Designing a small protein to bind ApaG

The target is ApaG from Pseudomonas paraeruginosa: MSDTQHQVNVRVDTRYLPEQSAPEQNRFAFAYTVTIENRGEVSAQLLSRHWIITDGDGRTQEVRGAGVVGEQPLIAPGAQHTYTSGTVLATRVGSMRGSYQMLGSDGVAFDAAIPVFRLAVPGALH

The starting minibinder is: QYYKKFSPEEADELIEFSKDVLEDAHKKVPDDKEIQELLKELREAQKLREKDEEAFQDALNDFKDKFLEYMMANP

This is the structural model for those sequences.
Amino acid sequence: MSDTQHQVNVRVDTRYLPEQSAPEQNRFAFAYTVTIENRGEVSAQLLSRHWIITDGDGRTQEVRGAGVVGEQPLIAPGAQHTYTSGTVLATRVGSMRGSYQMLGSDGVAFDAAIPVFRLAVPGALH
Amino acid sequence: QYYKKFSPEEADELIEFSKDVLEDAHKKVPDDKEIQELLKELREAQKLREKDEEAFQDALNDFKDKFLEYMMANP
Repeated sequence: MSDTQHQVNVRVDTRYLPEQSAPEQNRFAFAYTVTIENRGEVSAQLLSRHWIITDGDGRTQEVRGAGVVGEQPLIAPGAQHTYTSGTVLATRVGSMRGSYQMLGSDGVAFDAAIPVFRLAVPGALH
Repeated sequence: QYYKKFSPEEADELIEFSKDVLEDAHKKVPDDKEIQELLKELREAQKLREKDEEAFQDALNDFKDKFLEYMMANP
């Protein structure tokens, strides 16, 4: 609210991938589609990502890397960027959270938060 | 890695989902050789579907492993 120039909203849709999973081997594959919307007043370039992935046993894994899907998109005010990626858990449920390292066209670096979201095999959270 | 015998419905679902993901990625990075090769492999697997079910299953299994690796490498 106090920083109207640098507002980036992140939402995530998830999908269990039964065809890439092997439950008898404790392998549960998921896709996640991330939508990154610039609600701020300056263009913002996504430089890198940071993921914290937590499985159902509480074990965490961190992932850091440049860009998303081979690019560092420059997202204009009011525009959005969407991409799909995947992960494998050793448990039927887990969560992901993190941030994107952004650079505004005004030269200001900031993080866009990725709010925590669940990964679950259908029925595992009932 | 992990071999799976796909039902027709399972094969349709994987093909449709992976094609949507790869075609979107291809639009974004048209010169990426890995994306180009994955799309080619998917097309070649589909050609086998009506001709040789065992070869189709083998090709689709190889593809599914490469596609998951692609997604995990480009988070």

All the structures and outcomes that follow are computed predictions, and none has been measured in an experiment.

We begin by changing the binder's Gln1 to Met, Phe6 to Leu and Glu10 to Asp. Gln1 grazes target Arg27, while Phe6 and Glu10 rest against target Glu19. Will the target be bound less tightly? Yes, the prediction is less tightly, so the starting design remains our baseline. No reliable placement emerges for the variant, which leaves the cause open.

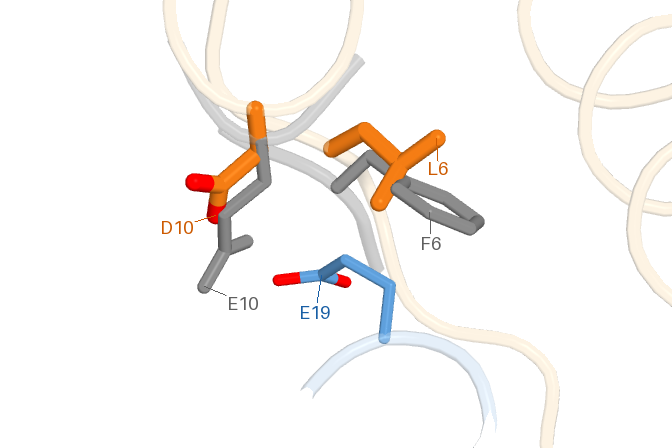
Glu10 to Asp and Phe6 to Leu beside target Glu19, with old side chains gray, new ones orange and target residues blue. These views use one predicted model apiece and draw its polar contacts as dashes; some don't hold up in repeat predictions, and the text doesn't count them.

Now take Ala25 to Gln, Lys64 to Ala and Pro75 to Lys. Ala25 brushes target Val69, and Lys64 brushes target Glu19 and Gln20. The terminal Pro75 touches target Val63 and hydrogen-bonds through its backbone to target Arg49. Is this a worse binder than the baseline? No, it is predicted to bind about the same, and the baseline stays. Lys75 adds contacts with target Tyr32, Ile53, Gln61, Ser85 and Thr87, while Gln25 and Ala64 hydrogen-bond to target Thr84 and Gln20, respectively. These richer contacts do not explain the tie.

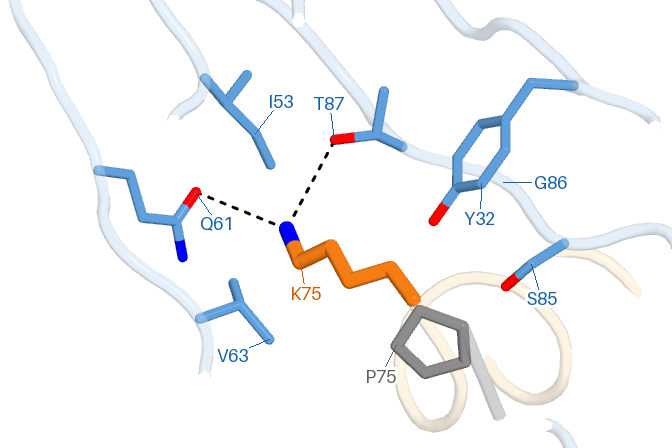
Pro75 to Lys among target Tyr32, Ile53, Gln61, Val63 and Thr87.

Suppose we change Glu10 to Pro, Ala25 to Val, Leu68 to Asn and Asn74 to Met. The first two lie by target Glu19 and Val69. Leu68 nestles against target Gln20, Ala29 and Val88, and Asn74 meets target Val69 and Ser85. Would this variant outcompete the baseline? No, it is predicted to lose badly. It finds no dependable binding position; a proline disturbing the first helix and the loss of hydrophobic Leu68 are both possible causes.

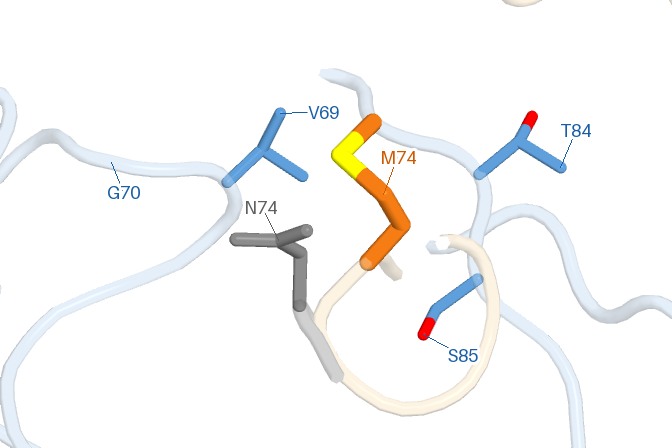
Asn74 to Met, overlaid on the baseline's pose, near target Val69, Gly70, Thr84 and Ser85.

Consider Tyr2 to Phe, Glu10 to Phe, Asn74 to Asp and Pro75 to Ile. Tyr2 touches target Ala22 and hydrogen-bonds to target Glu24, Glu10 adjoins target Glu19, and the backbones of Asn74 and Pro75 bond to target Ser85 and Arg49. Should we expect binding to stay intact, or change? The predicted change is much for the worse. Without a trustworthy complex, we cannot single out a substitution.

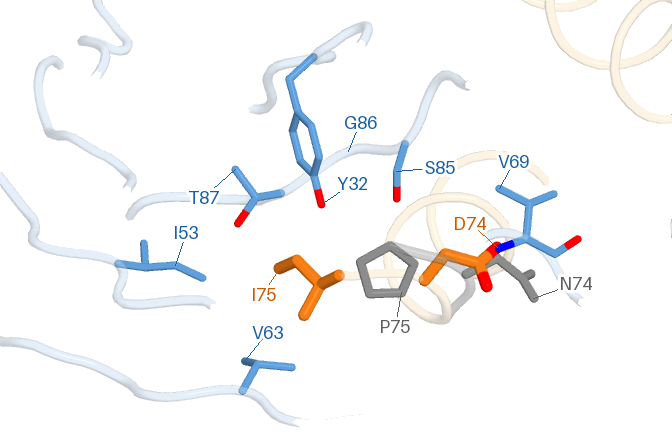
Pro75 to Ile and Asn74 to Asp near target Ile53, Val63, Val69 and Ser85.

Binder Leu14 only skims target Gln20, whereas Leu68 sits against target Gln20, Ala29 and Val88. Is Leu14 to Phe with Leu68 to Phe harmful or helpful? Harmful, according to the prediction. The bound arrangement is uncertain, though rigid aromatic rings may fit poorly where leucines sat.

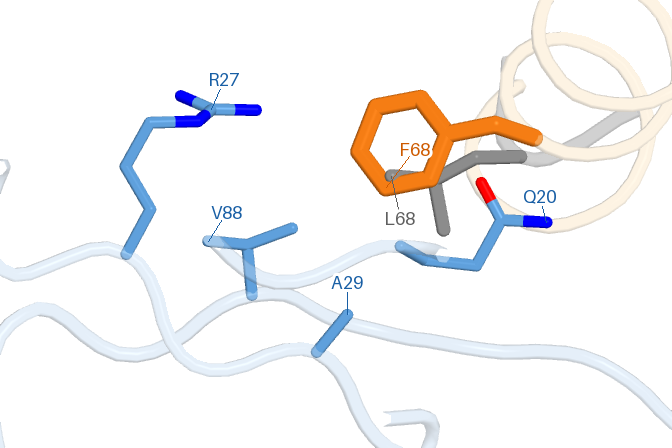
Leu68 to Phe beside target Gln20, Arg27, Ala29 and Val88.

Binder Lys4 forms a salt bridge with target Glu19, and Pro75 meets target Arg49 and Val63. Would Lys4 to His with Pro75 to Ala strengthen the grip? Yes, predicted binding strengthens, and this design becomes the baseline. His4 still touches Glu19, without the salt bridge. Ala75 gives up Val63 but keeps the backbone bond to Arg49 and adds one to target Ser85. Removing proline's ring may let the tail settle along the target's strand, although either substitution could be responsible.

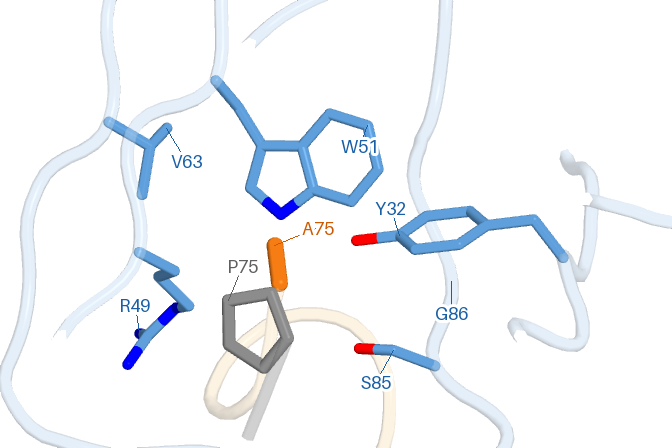
Pro75 to Ala near target Arg49, Trp51, Val63 and Ser85.

In the binder's third helix, Phe67 lightly touches target Gln20, next to Leu68 at the patch around target Val88. Will the target be bound less tightly after Phe67 to Gln and Leu68 to Gln? Yes, far less tightly, by prediction. No convincing complex forms, perhaps because polar amides cannot replace hydrophobic packing, whether against the target or within the binder.

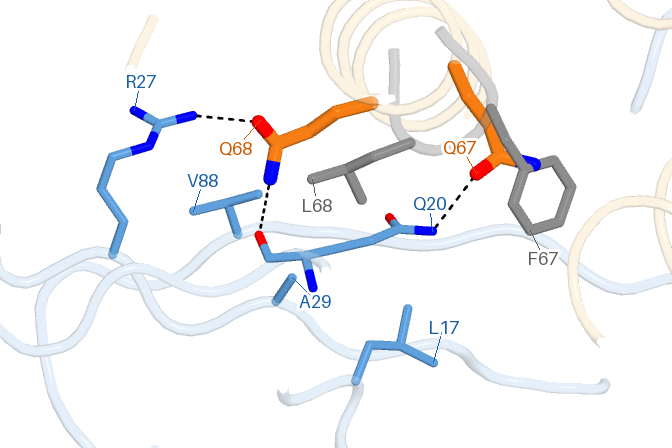
Phe67 to Gln and Leu68 to Gln near target Leu17, Gln20, Ala29 and Val88.

Next come Tyr2 to Phe and Met71 to Thr. Tyr2 now rests on target Ser21 and Ala22, while Met71 makes backbone hydrogen bonds with target Ser85 and Gly86. Is this a worse binder than the baseline? Yes, it is predicted to bind much worse, and its position is unresolved. Threonine branches close to the backbone and might unsettle this end of the helix, but its effect is not isolated.

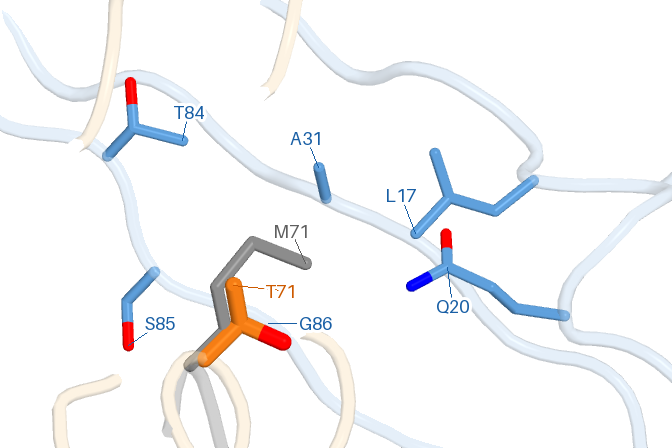
Met71 to Thr, overlaid on the baseline's pose, near target Thr84, Ser85 and Gly86.

What about Tyr2 to His, Val21 to Thr and Met72 to Ser? Tyr2 lies against target Ser21 and Ala22, Val21 against target Thr84, and Met72 against target Val88. Would this variant outcompete the baseline? No, it is expected to lose by a wide margin. There are no reliable new contacts to inspect, but making two hydrophobic contact residues polar is a plausible cost.

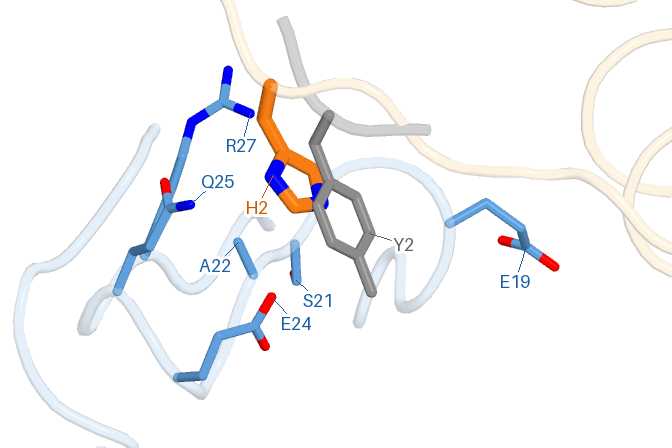
Tyr2 to His beside target Ser21, Ala22, Glu24 and Gln25.

Binder His4 and Phe6 both touch target Glu19, and binder Glu13 holds a like charge near it. Should we expect His4 to Lys, Phe6 to Trp and Glu13 to Leu to leave binding intact, or change it? They change predicted binding for the worse. Trp6 keeps the contact, but Lys4 and Leu13 hardly reach Glu19, and binder Glu10 and Lys64 lose touch with it. The bulky tryptophan may displace its neighbours.

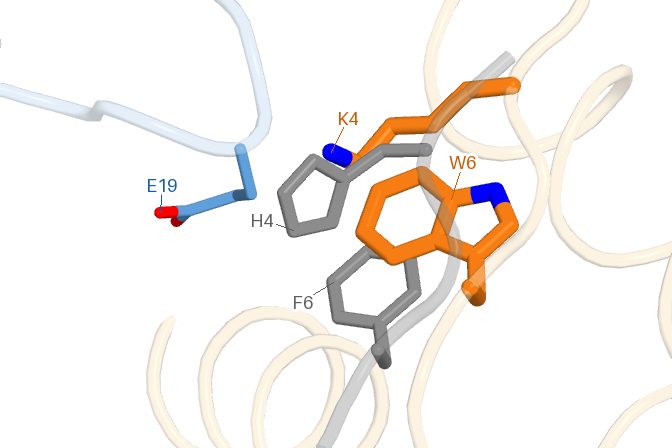
Phe6 to Trp and His4 to Lys beside target Glu19.

Return to binder Tyr2, on target Ser21 and Ala22, and binder Met72, on target Val88. Is Tyr2 to Val with Met72 to Pro harmful or helpful? Very harmful, the prediction suggests, with no clear docking position. Proline is a reasonable suspect, since it removes a long hydrophobic side chain and lacks the backbone hydrogen that a helix uses.

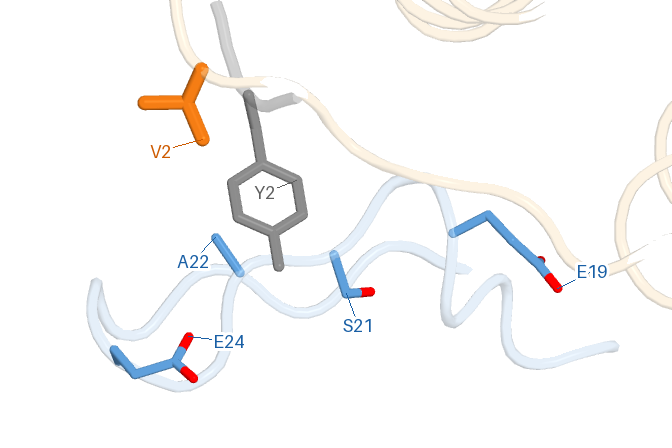
Tyr2 to Val, overlaid on the baseline's pose, near target Glu19, Ser21, Ala22 and Glu24.

Now change His4 to Lys, Lys27 to Arg and Ala75 to Arg. His4 touches target Glu19, Lys27 has no lasting target contact, and Ala75 bonds through its backbone to target Arg49 and Ser85. Would this strengthen the grip? Yes, predicted binding strengthens greatly, giving us a new baseline. Arg75 loses the Ser85 bond but keeps Arg49, lies across target Ile53, Val63 and Thr87, and hydrogen-bonds to target Gln61. Its long stem and polar tip seem suited to this mixed surface. Lys4 and Arg27 gain no partners, yet we cannot credit Arg75 alone, particularly as lysine made similar contacts in a design that only tied.

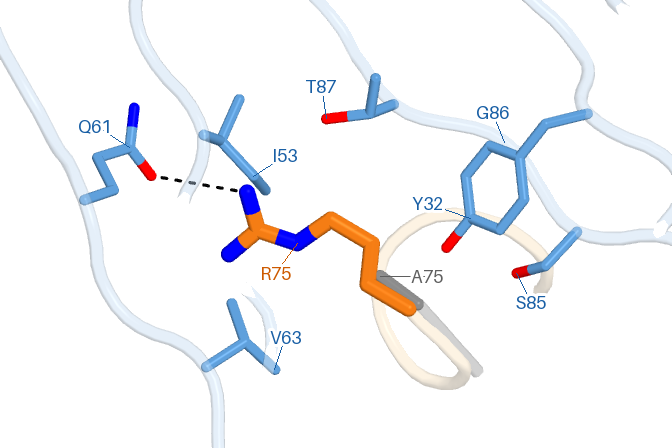
Ala75 to Arg among target Tyr32, Ile53, Gln61, Val63 and Thr87.

Take Phe6 to Asn, Phe17 to Met, Met71 to Gln and Arg75 to His. Phe6 meets target Glu19, and Phe17 covers target Arg15, Leu17 and Ala31. Met71 lies on target Ser85 and Gly86, and Arg75 reaches target Gln61. Will the target be bound less tightly? Yes, computed binding is far weaker. The variant cannot be placed with confidence, possibly because several separate patches lose their packing together.

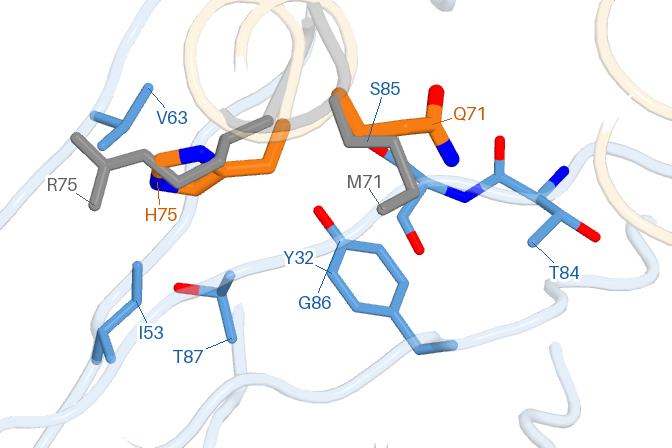
Arg75 to His and Met71 to Gln near target Ile53, Val63, Ser85 and Gly86.

Consider Glu10 to Trp, Lys64 to Pro and Leu68 to Asn. Glu10 touches target Glu19, Lys64's backbone bonds to target Gln20, and Leu68 contacts target Gln20, Ala29 and Val88. Is this a worse binder than the baseline? Yes, it is modelled to bind worse. Trp10 meets target Pro18 and Glu19, and Pro64 touches Gln20. Asn68 bonds to Gln20's backbone and keeps Val88, but loses Ala29. The new contacts may not repay a proline within the helix and reduced hydrophobic packing.

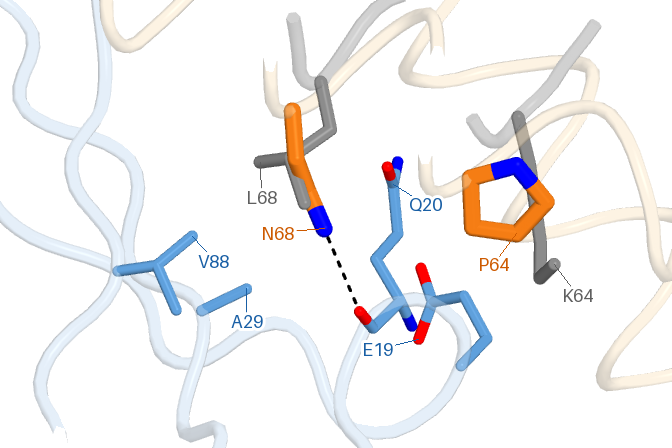
Leu68 to Asn and Lys64 to Pro beside target Glu19, Gln20, Ala29 and Val88.

Suppose we combine Leu14 to Val, Lys28 to Arg, Phe67 to His and Met71 to Phe. Leu14 and Phe67 graze target Gln20, Lys28 engages target Glu71, His81 and Thr82, and Met71 covers target Ser85 and Gly86. Would this variant outcompete the baseline? Plausibly not; they are predicted to be evenly matched, so the baseline stays. Arg28 gains a salt bridge to target Glu71 but loses its other partners. Phe71 adds target Thr84, Val14 meets target Glu19, and His67 makes no consistent contact. Gains and losses may cancel.

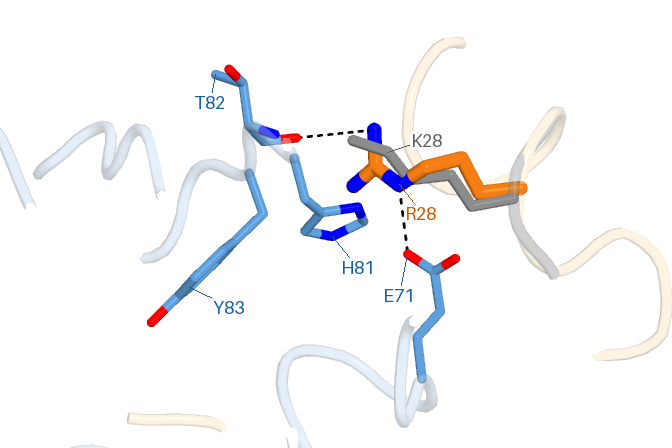
Lys28 to Arg beside target Glu71, His81, Thr82 and Tyr83.

Binder Tyr2 currently touches target Ala22 and Arg27, while Arg43, in the binder's second helix, has no regular partner on the target. Should we expect Tyr2 to Pro with Arg43 to Lys to leave binding intact, or change it? Predicted binding is left intact, and the baseline is retained. Pro2 keeps Ala22 and Lys43 remains unengaged, suggesting that position 2 does not require an aromatic ring.

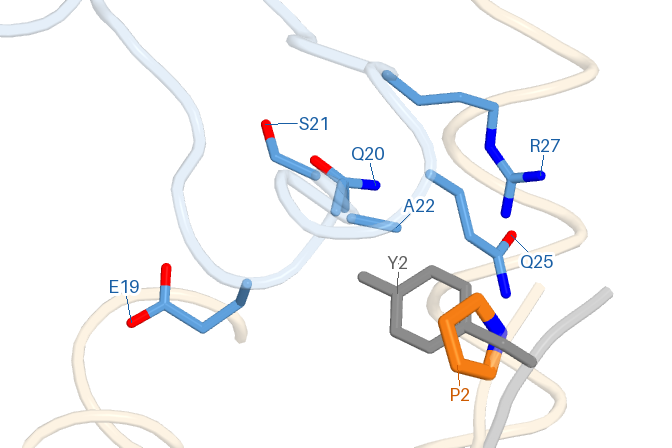
Tyr2 to Pro near target Ser21, Ala22, Gln25 and Arg27.

Take Tyr2 to Pro and Arg43 to Lys again, together with Glu13 to Gln and Lys64 to Arg. Glu13 sits near the like charge of target Glu19, and Lys64's backbone bonds to target Gln20. Is this set harmful or helpful? Helpful, by prediction, and it becomes the baseline. Pro2 touches target Ala22 and Gln25, Gln13 skims target Arg15 and Glu19, and Arg64 rests on Gln20, whose backbone now bonds to binder Gln1. Since the first pair made no clear difference alone, the gain probably involves Gln13, Arg64 or both, perhaps through reduced repulsion or closer packing.

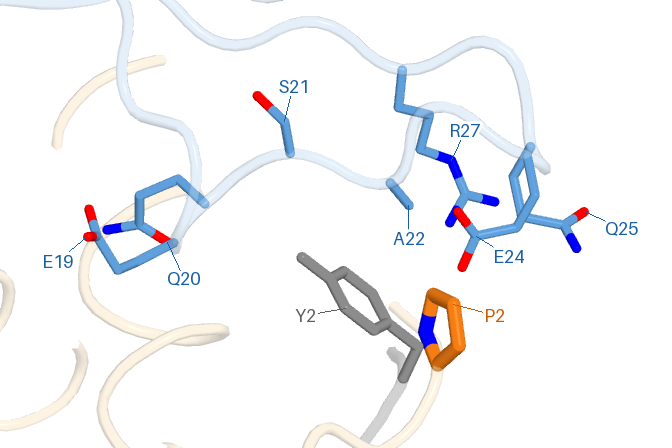
Tyr2 to Pro near target Gln20, Ala22, Glu24 and Gln25.

This design is the best overall and is predicted to bind far better than the start. It carries Tyr2 to Pro, Glu13 to Gln, Lys27 to Arg, Arg43 to Lys, Lys64 to Arg and Pro75 to Arg, with position 4 back at its original lysine.

Its sequence is: QPYKKFSPEEADQLIEFSKDVLEDAHRKVPDDKEIQELLKELKEAQKLREKDEEAFQDALNDFRDKFLEYMMANR

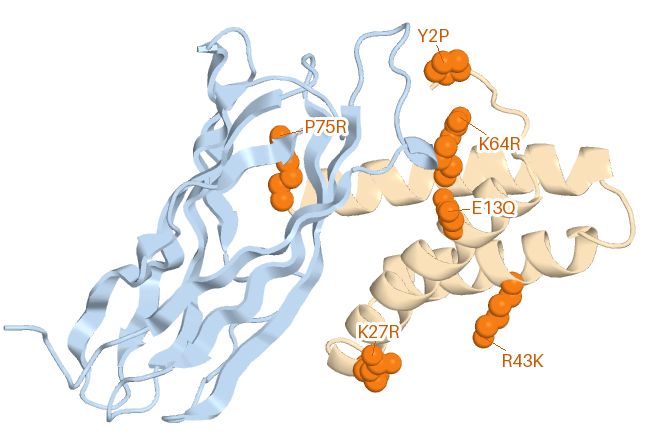
The whole final complex, with the target pale blue, the binder pale orange and side chains that differ from the start as orange spheres.

So what does ApaG want from a binder? The predictions favor hydrophobic side chains against its strands: Phe17 on target Arg15, Leu17 and Ala31, Val21 on target Thr84, and Leu68 and Met72 around target Val88. At binder position 71, methionine or phenylalanine appears to fit over target Ser85 and Gly86. Around these, they favor backbone hydrogen bonds to target Ser85 and Arg49, a basic residue at binder position 28 beside target Glu71, and a terminal Arg75 reaching across target Val63 and Thr87 to Gln61. Near target Glu19 and Gln20, the preferred combination keeps binder Phe6 and adds a neutral Gln13 and a long Arg64.

The predictions disfavor designs that put proline inside the binder's helices or make its hydrophobic contact residues polar, and every design that replaces Leu68 fares worse. Because the substitutions always come in groups, these preferences for individual positions remain inferences.